# Tuning a minibinder against a Paenibacillus DUF6933 protein

A loop tyrosine, the only tyrosine in the site, marks the surface of interest on this DUF6933 domain-containing protein from Paenibacillus. The site also offers an open strand edge and helices bearing greasy and basic side chains. All structures and binding effects here are inferred by computation, not observed.

Target sequence: MLIFKATKDTLKDLKIQPGTVGKSDLFFCWHVNIFNLYRKKHYVFMNDLTRLSLTVTGIRSGQNQKLKELFLNGLDGIIDLSIRL

Starting binder, 90 residues: NKYEIFIIEEPVKGDPNAKILYIMRRPKGASPDAPPELLQPFPSMDPDIGKKIAKVYVDFLKENYPDLSPKEMGGVQKELQEYAVKKLNQ

The predicted pose of the binder on its target:
Amino acid sequence: MLIFKATKDTLKDLKIQPGTVGKSDLFFCWHVNIFNLYRKKHYVFMNDLTRLSLTVTGIRSGQNQKLKELFLNGLDGIIDLSIRL
Amino acid sequence: NKYEIFIIEEPVKGDPNAKILYIMRRPKGASPDAPPELLQPFPSMDPDIGKKIAKVYVDFLKENYPDLSPKEMGGVQKELQEYAVKKLNQ
Repeated sequence: MLIFKATKDTLKDLKIQPGTVGKSDLFFCWHVNIFNLYRKKHYVFMNDLTRLSLTVTGIRSGQNQKLKELFLNGLDGIIDLSIRL
Repeated sequence: NKYEIFIIEEPVKGDPNAKILYIMRRPKGASPDAPPELLQPFPSMDPDIGKKIAKVYVDFLKENYPDLSPKEMGGVQKELQEYAVKKLNQ
């Protein structure tokens, strides 16, 4: 289960309700922040346990599903590079 | 300066308009067979914008943190974001 911890502005942008982290492992917890450039949104994810960072760029308003897809593709890419490299 | 920092690009399966950029490091003078280390993945819905931001990150790292390790990347993320916004807005 993936848990996202975000600033109030980022939660508003993602249109998600603020959640509490109960007994979940920090490995599944990510802090999310956002910055804007070129009229697009760019999301920075930082893992609470590993401190791994991943930035998804070029997201337009209303593309939350694409954001999730690219985040997961980024995670898969980390694993794939670790195996191939 | 012990490391070179560079970007590689790979396609996203099933999405011709997206790419995954990876910011990588490798020791200078290392064997071509030595595996590089991943500093940060950079998936992008708009590869032209993603490349501009990733390149600014690389430029900043080369100038200010040329030997930064993968585990230290989280500690510089705010600086990277602020620099990219400042640089690319003007």

The binder's third strand pairs with the backbone of target T55 and T57. Its sheet and loops cover target L70, I78, L81 and L85, while its helices meet target F35, L37 and that tyrosine, Y38. Each round mutates the baseline, the best design so far.

## Round 1

M to D at position 45 of the binder is predicted to weaken binding sharply. The methionine lies against target G58, I59, K66 and L70, and the variant cannot be placed reliably. Losing that packing may be more than this particular design tolerates.

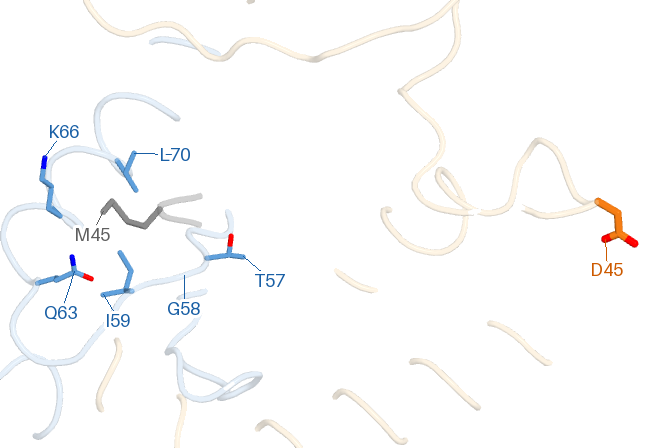
M to D at position 45, overlaid on the earlier pose, with the old side chain gray, the new orange, and target residues including I59, K66 and L70 blue. Throughout, dashed lines are the polar contacts of just the one model drawn; the text follows the consensus of the predictions, so the two can differ.

## Round 2

Where P becomes V at position 43, predicted affinity climbs steeply. Proline makes one backbone hydrogen bond, to target T57; valine bonds to both T55 and T57 and still touches L70. The likely reason is that valine has the backbone NH that proline lacks, completing the strand pairing. This becomes the baseline.

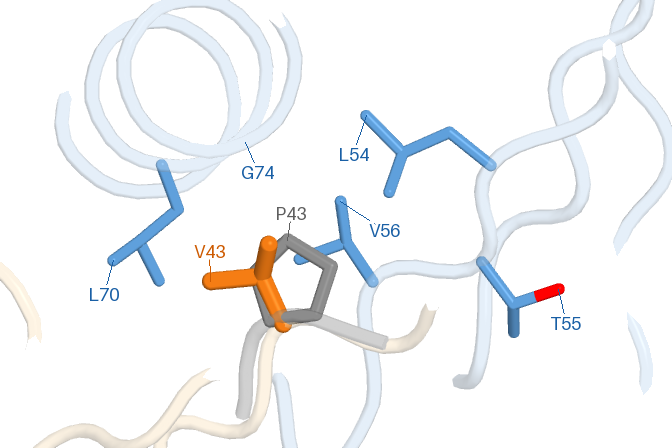
P to V at position 43, beside target L54, T55, V56 and L70.

## Round 3

The variant with D to E at position 46 and G to A at position 74 is predicted to bind more strongly than the baseline. Glutamate keeps the salt bridge to target K40, and alanine brushes target M46 and R51. Alanine may also steady its helix, though neither mutation can be credited alone. Both carry forward.

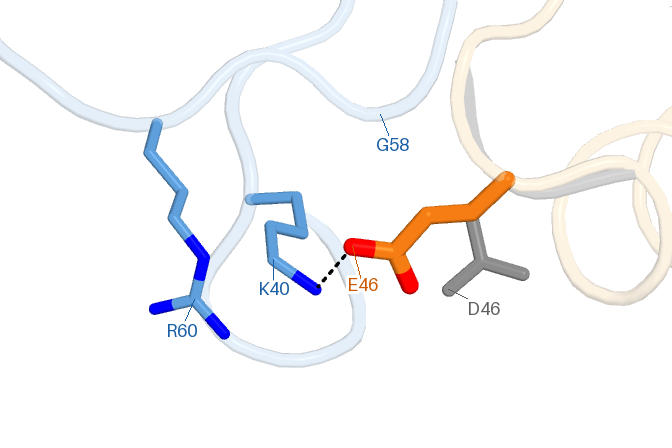
D to E at position 46, with target K40, G58 and R60.

## Round 4

P to L at position 35 with L to G at position 88 greatly weakens modelled binding. Binder L35 still meets target L85, but glycine gives up most of the contact with target L37 and Y38. That uncovered patch is the likelier cause.

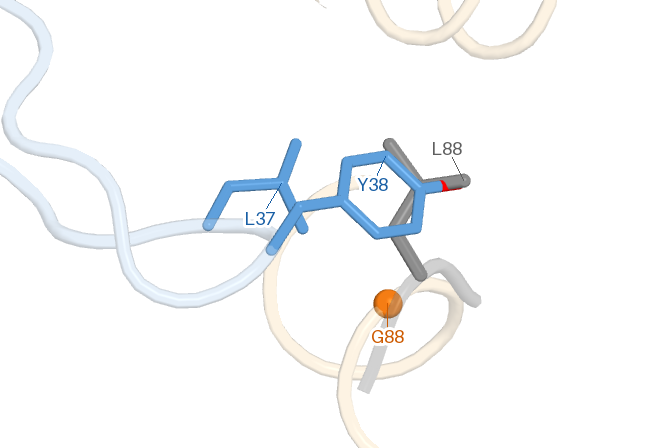
L to G at position 88, facing target L37 and Y38.

## Round 5

With F to H at position 42 and S to A at position 44, predicted affinity is roughly preserved. Histidine rests on target T55 as phenylalanine does, while alanine drops the hydrogen bond to target T57. Neither original side chain seems essential, and the baseline stays.

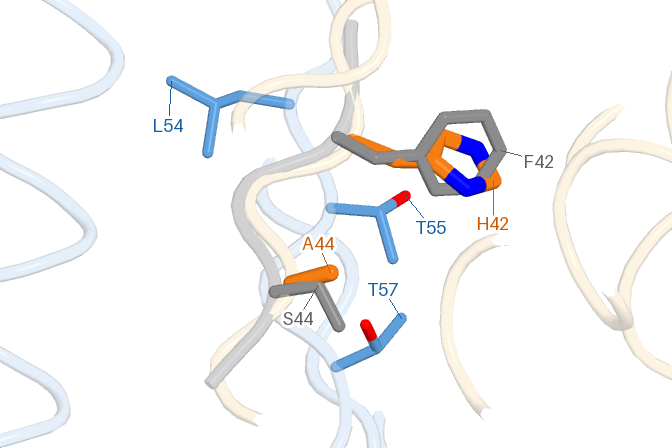
F to H at position 42 and S to A at position 44, along target L54, T55 and T57.

## Round 6

Next come E to S at position 10 and Q to L at position 81, and computed binding is far weaker than the baseline's. Serine loses the salt bridge to target R84. Leucine keeps target F35 but loses V44 and a hydrogen bond to N33. Either polar link could matter.

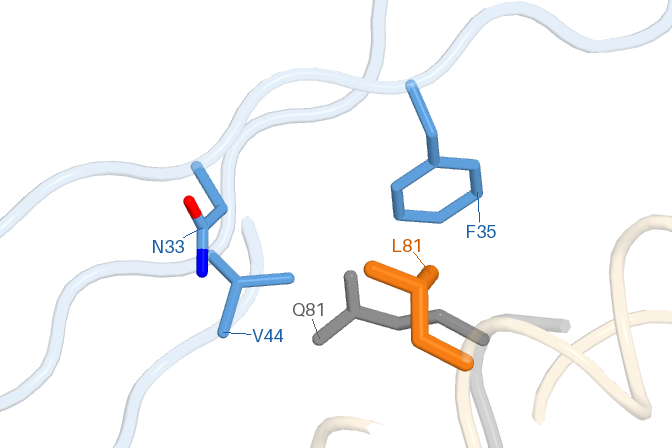
Q to L at position 81, near target N33, F35 and V44.

## Round 7

P to K at position 41 with M to K at position 45 is predicted to weaken binding severely, and no dependable pose emerges. In the baseline, the proline nestles against target S53, L54 and I78, and the methionine against K66. One lysine would plausibly bury its charge, and the other face a like charge.

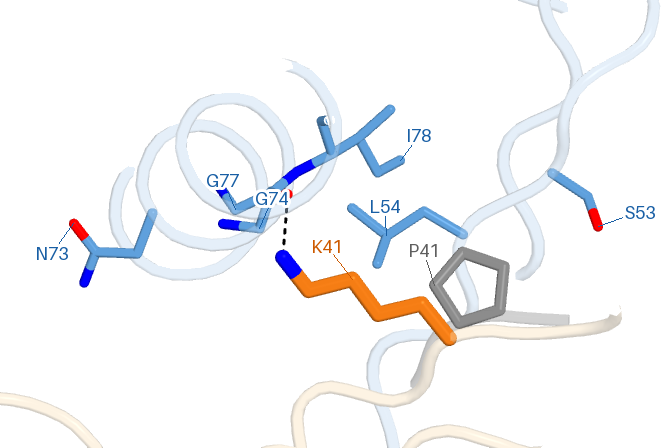
P to K at position 41, with target S53, L54 and I78.

## Round 8

Where S goes to H at position 44 and Q to I at position 77, expected affinity falls a long way. Their hydrogen bonds to target T57 and S53 disappear, although isoleucine still meets target M46. Round 5 tolerates losing the first bond, so awkward side-chain shape may contribute.

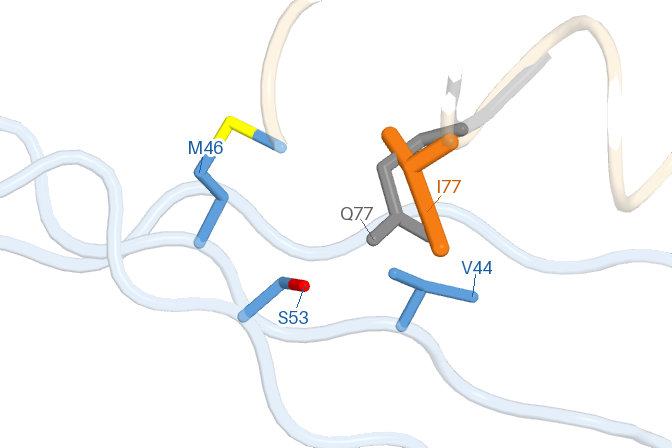
Q to I at position 77, beside target V44, M46 and S53.

## Round 9

The variant with Y to I at position 57 and L to Y at position 88 is modelled as binding much more weakly than the baseline. Neither new residue holds a contact, and the binder shifts. Tyrosine may not fit where leucine covers target L37 and Y38; binder Y57, which only grazes target F35, might support the fold.

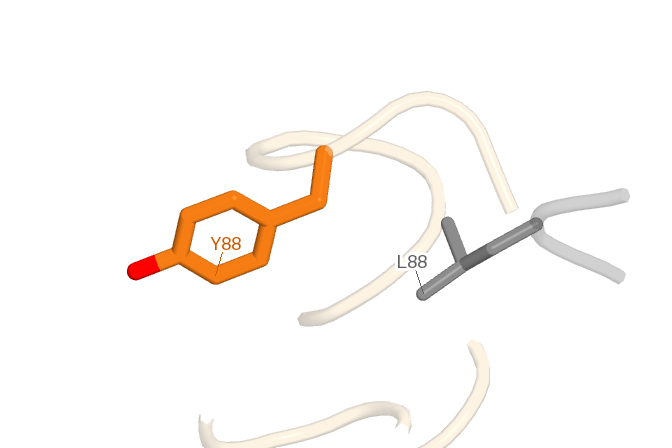
L to Y at position 88, with the old binder overlaid on the new pose and no target residue near enough to draw.

## Round 10

E to Y at position 46 leaves predicted binding about as it is. The salt bridge to target K40 gives way to packing against K40 and G58 and a hydrogen bond to R60, while binder M45 loses some contacts. It looks like an even trade, and glutamate stays.

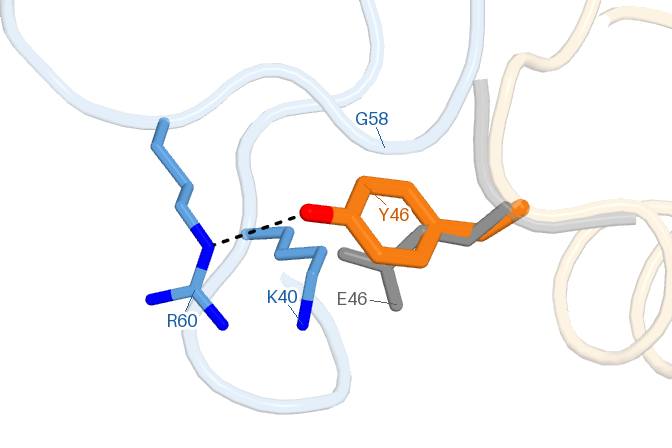
E to Y at position 46, among target K40, G58 and R60.

## Round 11

With L to W at position 38, predicted affinity drops sharply. Tryptophan keeps target I78 and L81 and adds S82, but binder M24 loses its hold on target L81. The large ring probably crowds its neighbour.

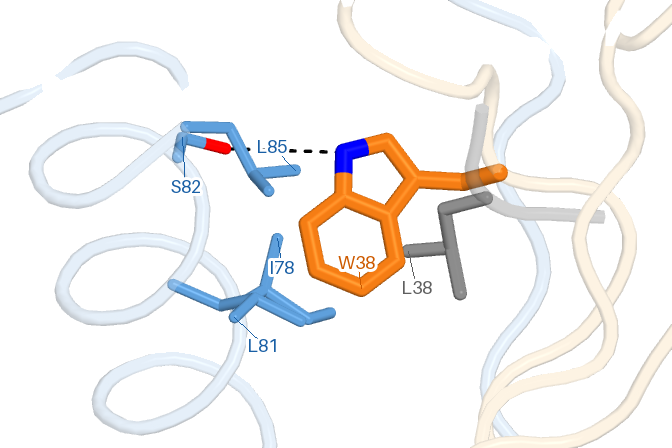
L to W at position 38, against target I78, L81, S82 and L85.

## Round 12

Here the mutations are M to E at position 45 and Q to R at position 77, and computed binding is on par with the baseline's. Glutamate forms a salt bridge with target K66 as binder D15 loses its own, perhaps cancelling the gain. Arginine preserves the contacts with target M46 and S53. Neither is kept.

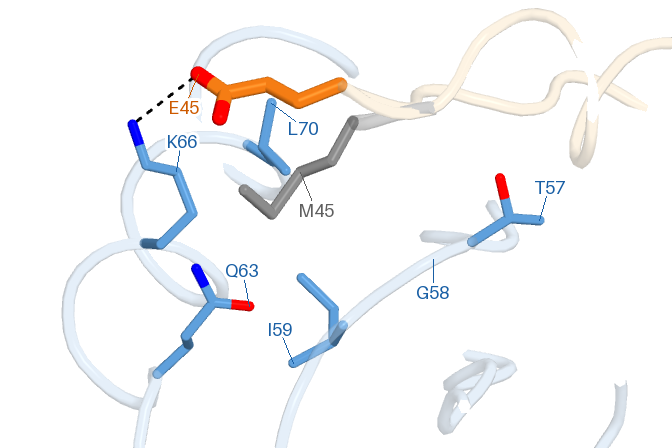
M to E at position 45, near target T57, K66 and L70.

## Round 13

M to A at position 24 with L to M at position 38 weakens predicted binding greatly. Binder M38 still reaches target I78 and L81, but alanine is too short to touch L81. As in round 11, thinner cover from position 24 is a plausible cause.

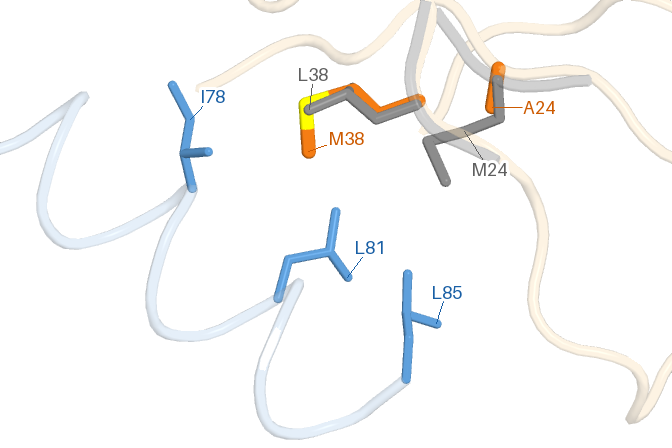
L to M at position 38 and M to A at position 24, by target I78, L81 and L85.

## Round 14

Where D becomes E at position 15 and L becomes V at position 38, modelled affinity declines. Glutamate keeps the bridge to target K66 but approaches the like charge of E69. Valine loses target I78 and only skims L81. Repulsion and looser packing could both contribute.

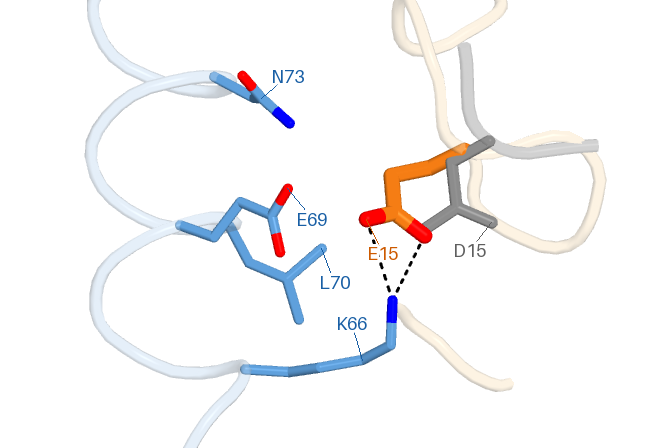
D to E at position 15, with target K66, E69, L70 and N73.

## Round 15

The variant with M to Q at position 24 and I to M at position 53 is expected to bind far more weakly than the baseline. Glutamine scarcely reaches target L81, while methionine retains target F35, L37, H42 and T57. Position 24 is again suspect, though a more flexible residue at 53 may also cost something.

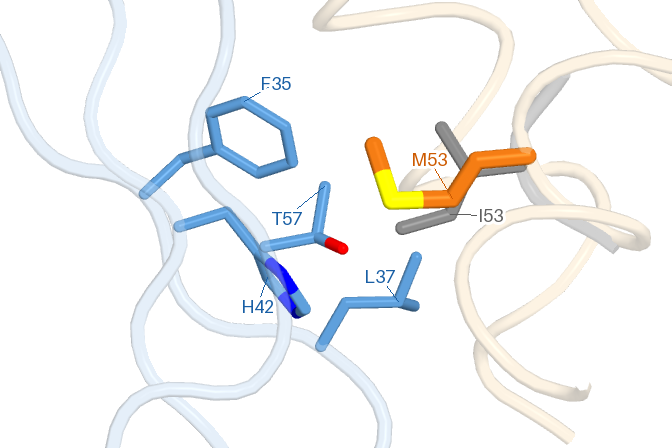
I to M at position 53, against target F35, L37, H42 and T57.

## Round 16

P to V at position 35 with Q to S at position 77 leaves computed binding essentially unchanged. Valine still covers target L85, and serine loses the hydrogen bond to target S53. That bond therefore seems dispensable, which supports a shape problem in round 8. The baseline stands.

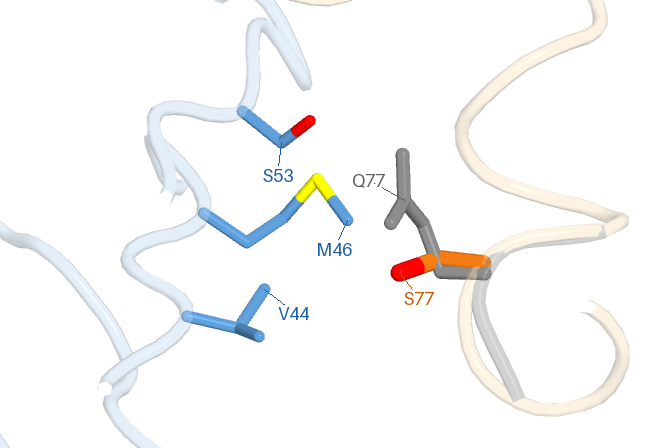
Q to S at position 77, near target V44, M46 and S53.

## Round 17

With I to L at position 20 and M to D at position 45, predicted affinity climbs, and both carry forward. Leucine, like isoleucine, only grazes the target around N73 and G77. Aspartate keeps the backbone bond to target T57 and the packing against K66 and L70, and adds a salt bridge to K66.

The same aspartate fares badly in round 1. Perhaps the strand pairing from binder V43 now holds the loop in place, but the other intervening mutations and the new leucine could share the credit.

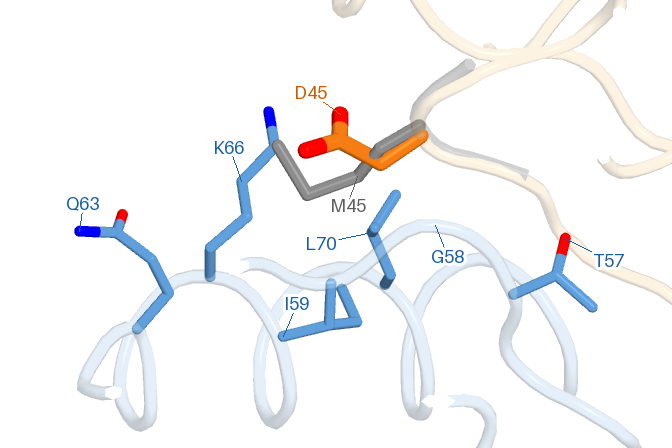
M to D at position 45, beside target T57, K66 and L70.

## Round 18

Here A goes to G at position 18 and L to D at position 88, and predicted binding is far weaker than the baseline's. Glycine loses a faint contact with target L70, aspartate leaves target L37 and Y38, and the binder shifts. A carboxylate probably suits that greasy patch poorly.

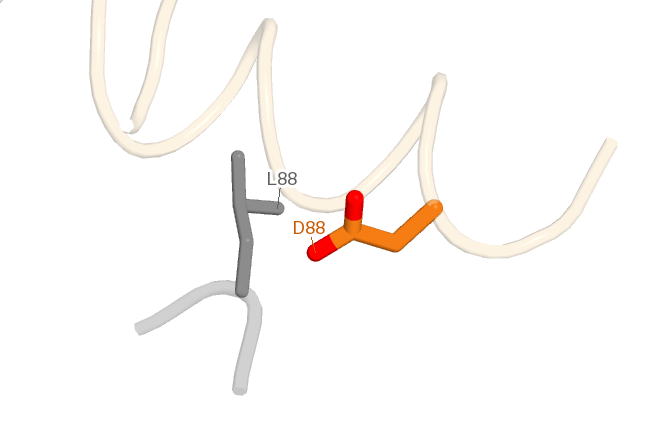
L to D at position 88, with the old binder overlaid on the new pose and no target residue within drawing range.

## What the target wants

The best design comes from round 17 and is predicted to bind far better than the start. It carries I to L at position 20, P to V at 43, M to D at 45, D to E at 46 and G to A at 74.

Final sequence: NKYEIFIIEEPVKGDPNAKLLYIMRRPKGASPDAPPELLQPFVSDEPDIGKKIAKVYVDFLKENYPDLSPKEMAGVQKELQEYAVKKLNQ

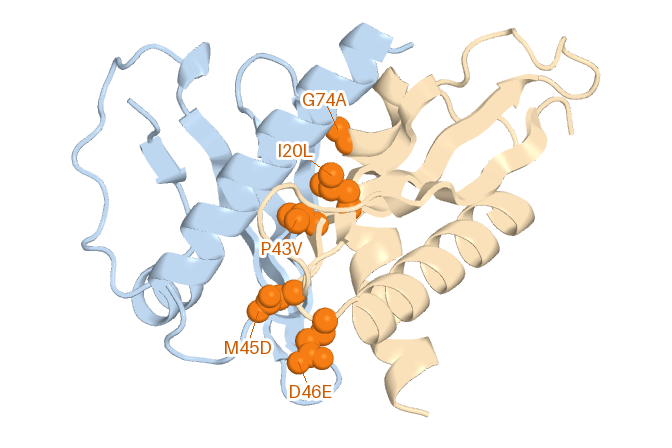
The final complex, with the target pale blue, the binder pale orange and the mutated side chains as orange spheres.

The predictions most clearly favor a binder strand fully paired with target T55 and T57, with a residue such as valine supplying a backbone NH at position 43. Around it they favor fitted hydrophobic side chains: binder P41 against target L54 and I78, binder M24 and L38 over target L81, and binder I53 and L88 over the patch of target F35, L37 and Y38. Much of this evidence comes from paired mutations.

The favored design also sets acids opposite the target's bases, with binder E10 at R84, D15 and D45 at K66, and E46 at K40, and it retains binder Q81 against target F35 and V44. Binder positions 35, 42, 44, 46 and 77 accept some substitutions.

The predictions argue against proline at binder position 43, tryptophan or valine at 38, short or polar residues at 24, and glycine, tyrosine or aspartate at 88. They also disfavor lysines together at 41 and 45, histidine at 44 paired with isoleucine at 77, and aspartate at 45 in the otherwise unchanged starting design.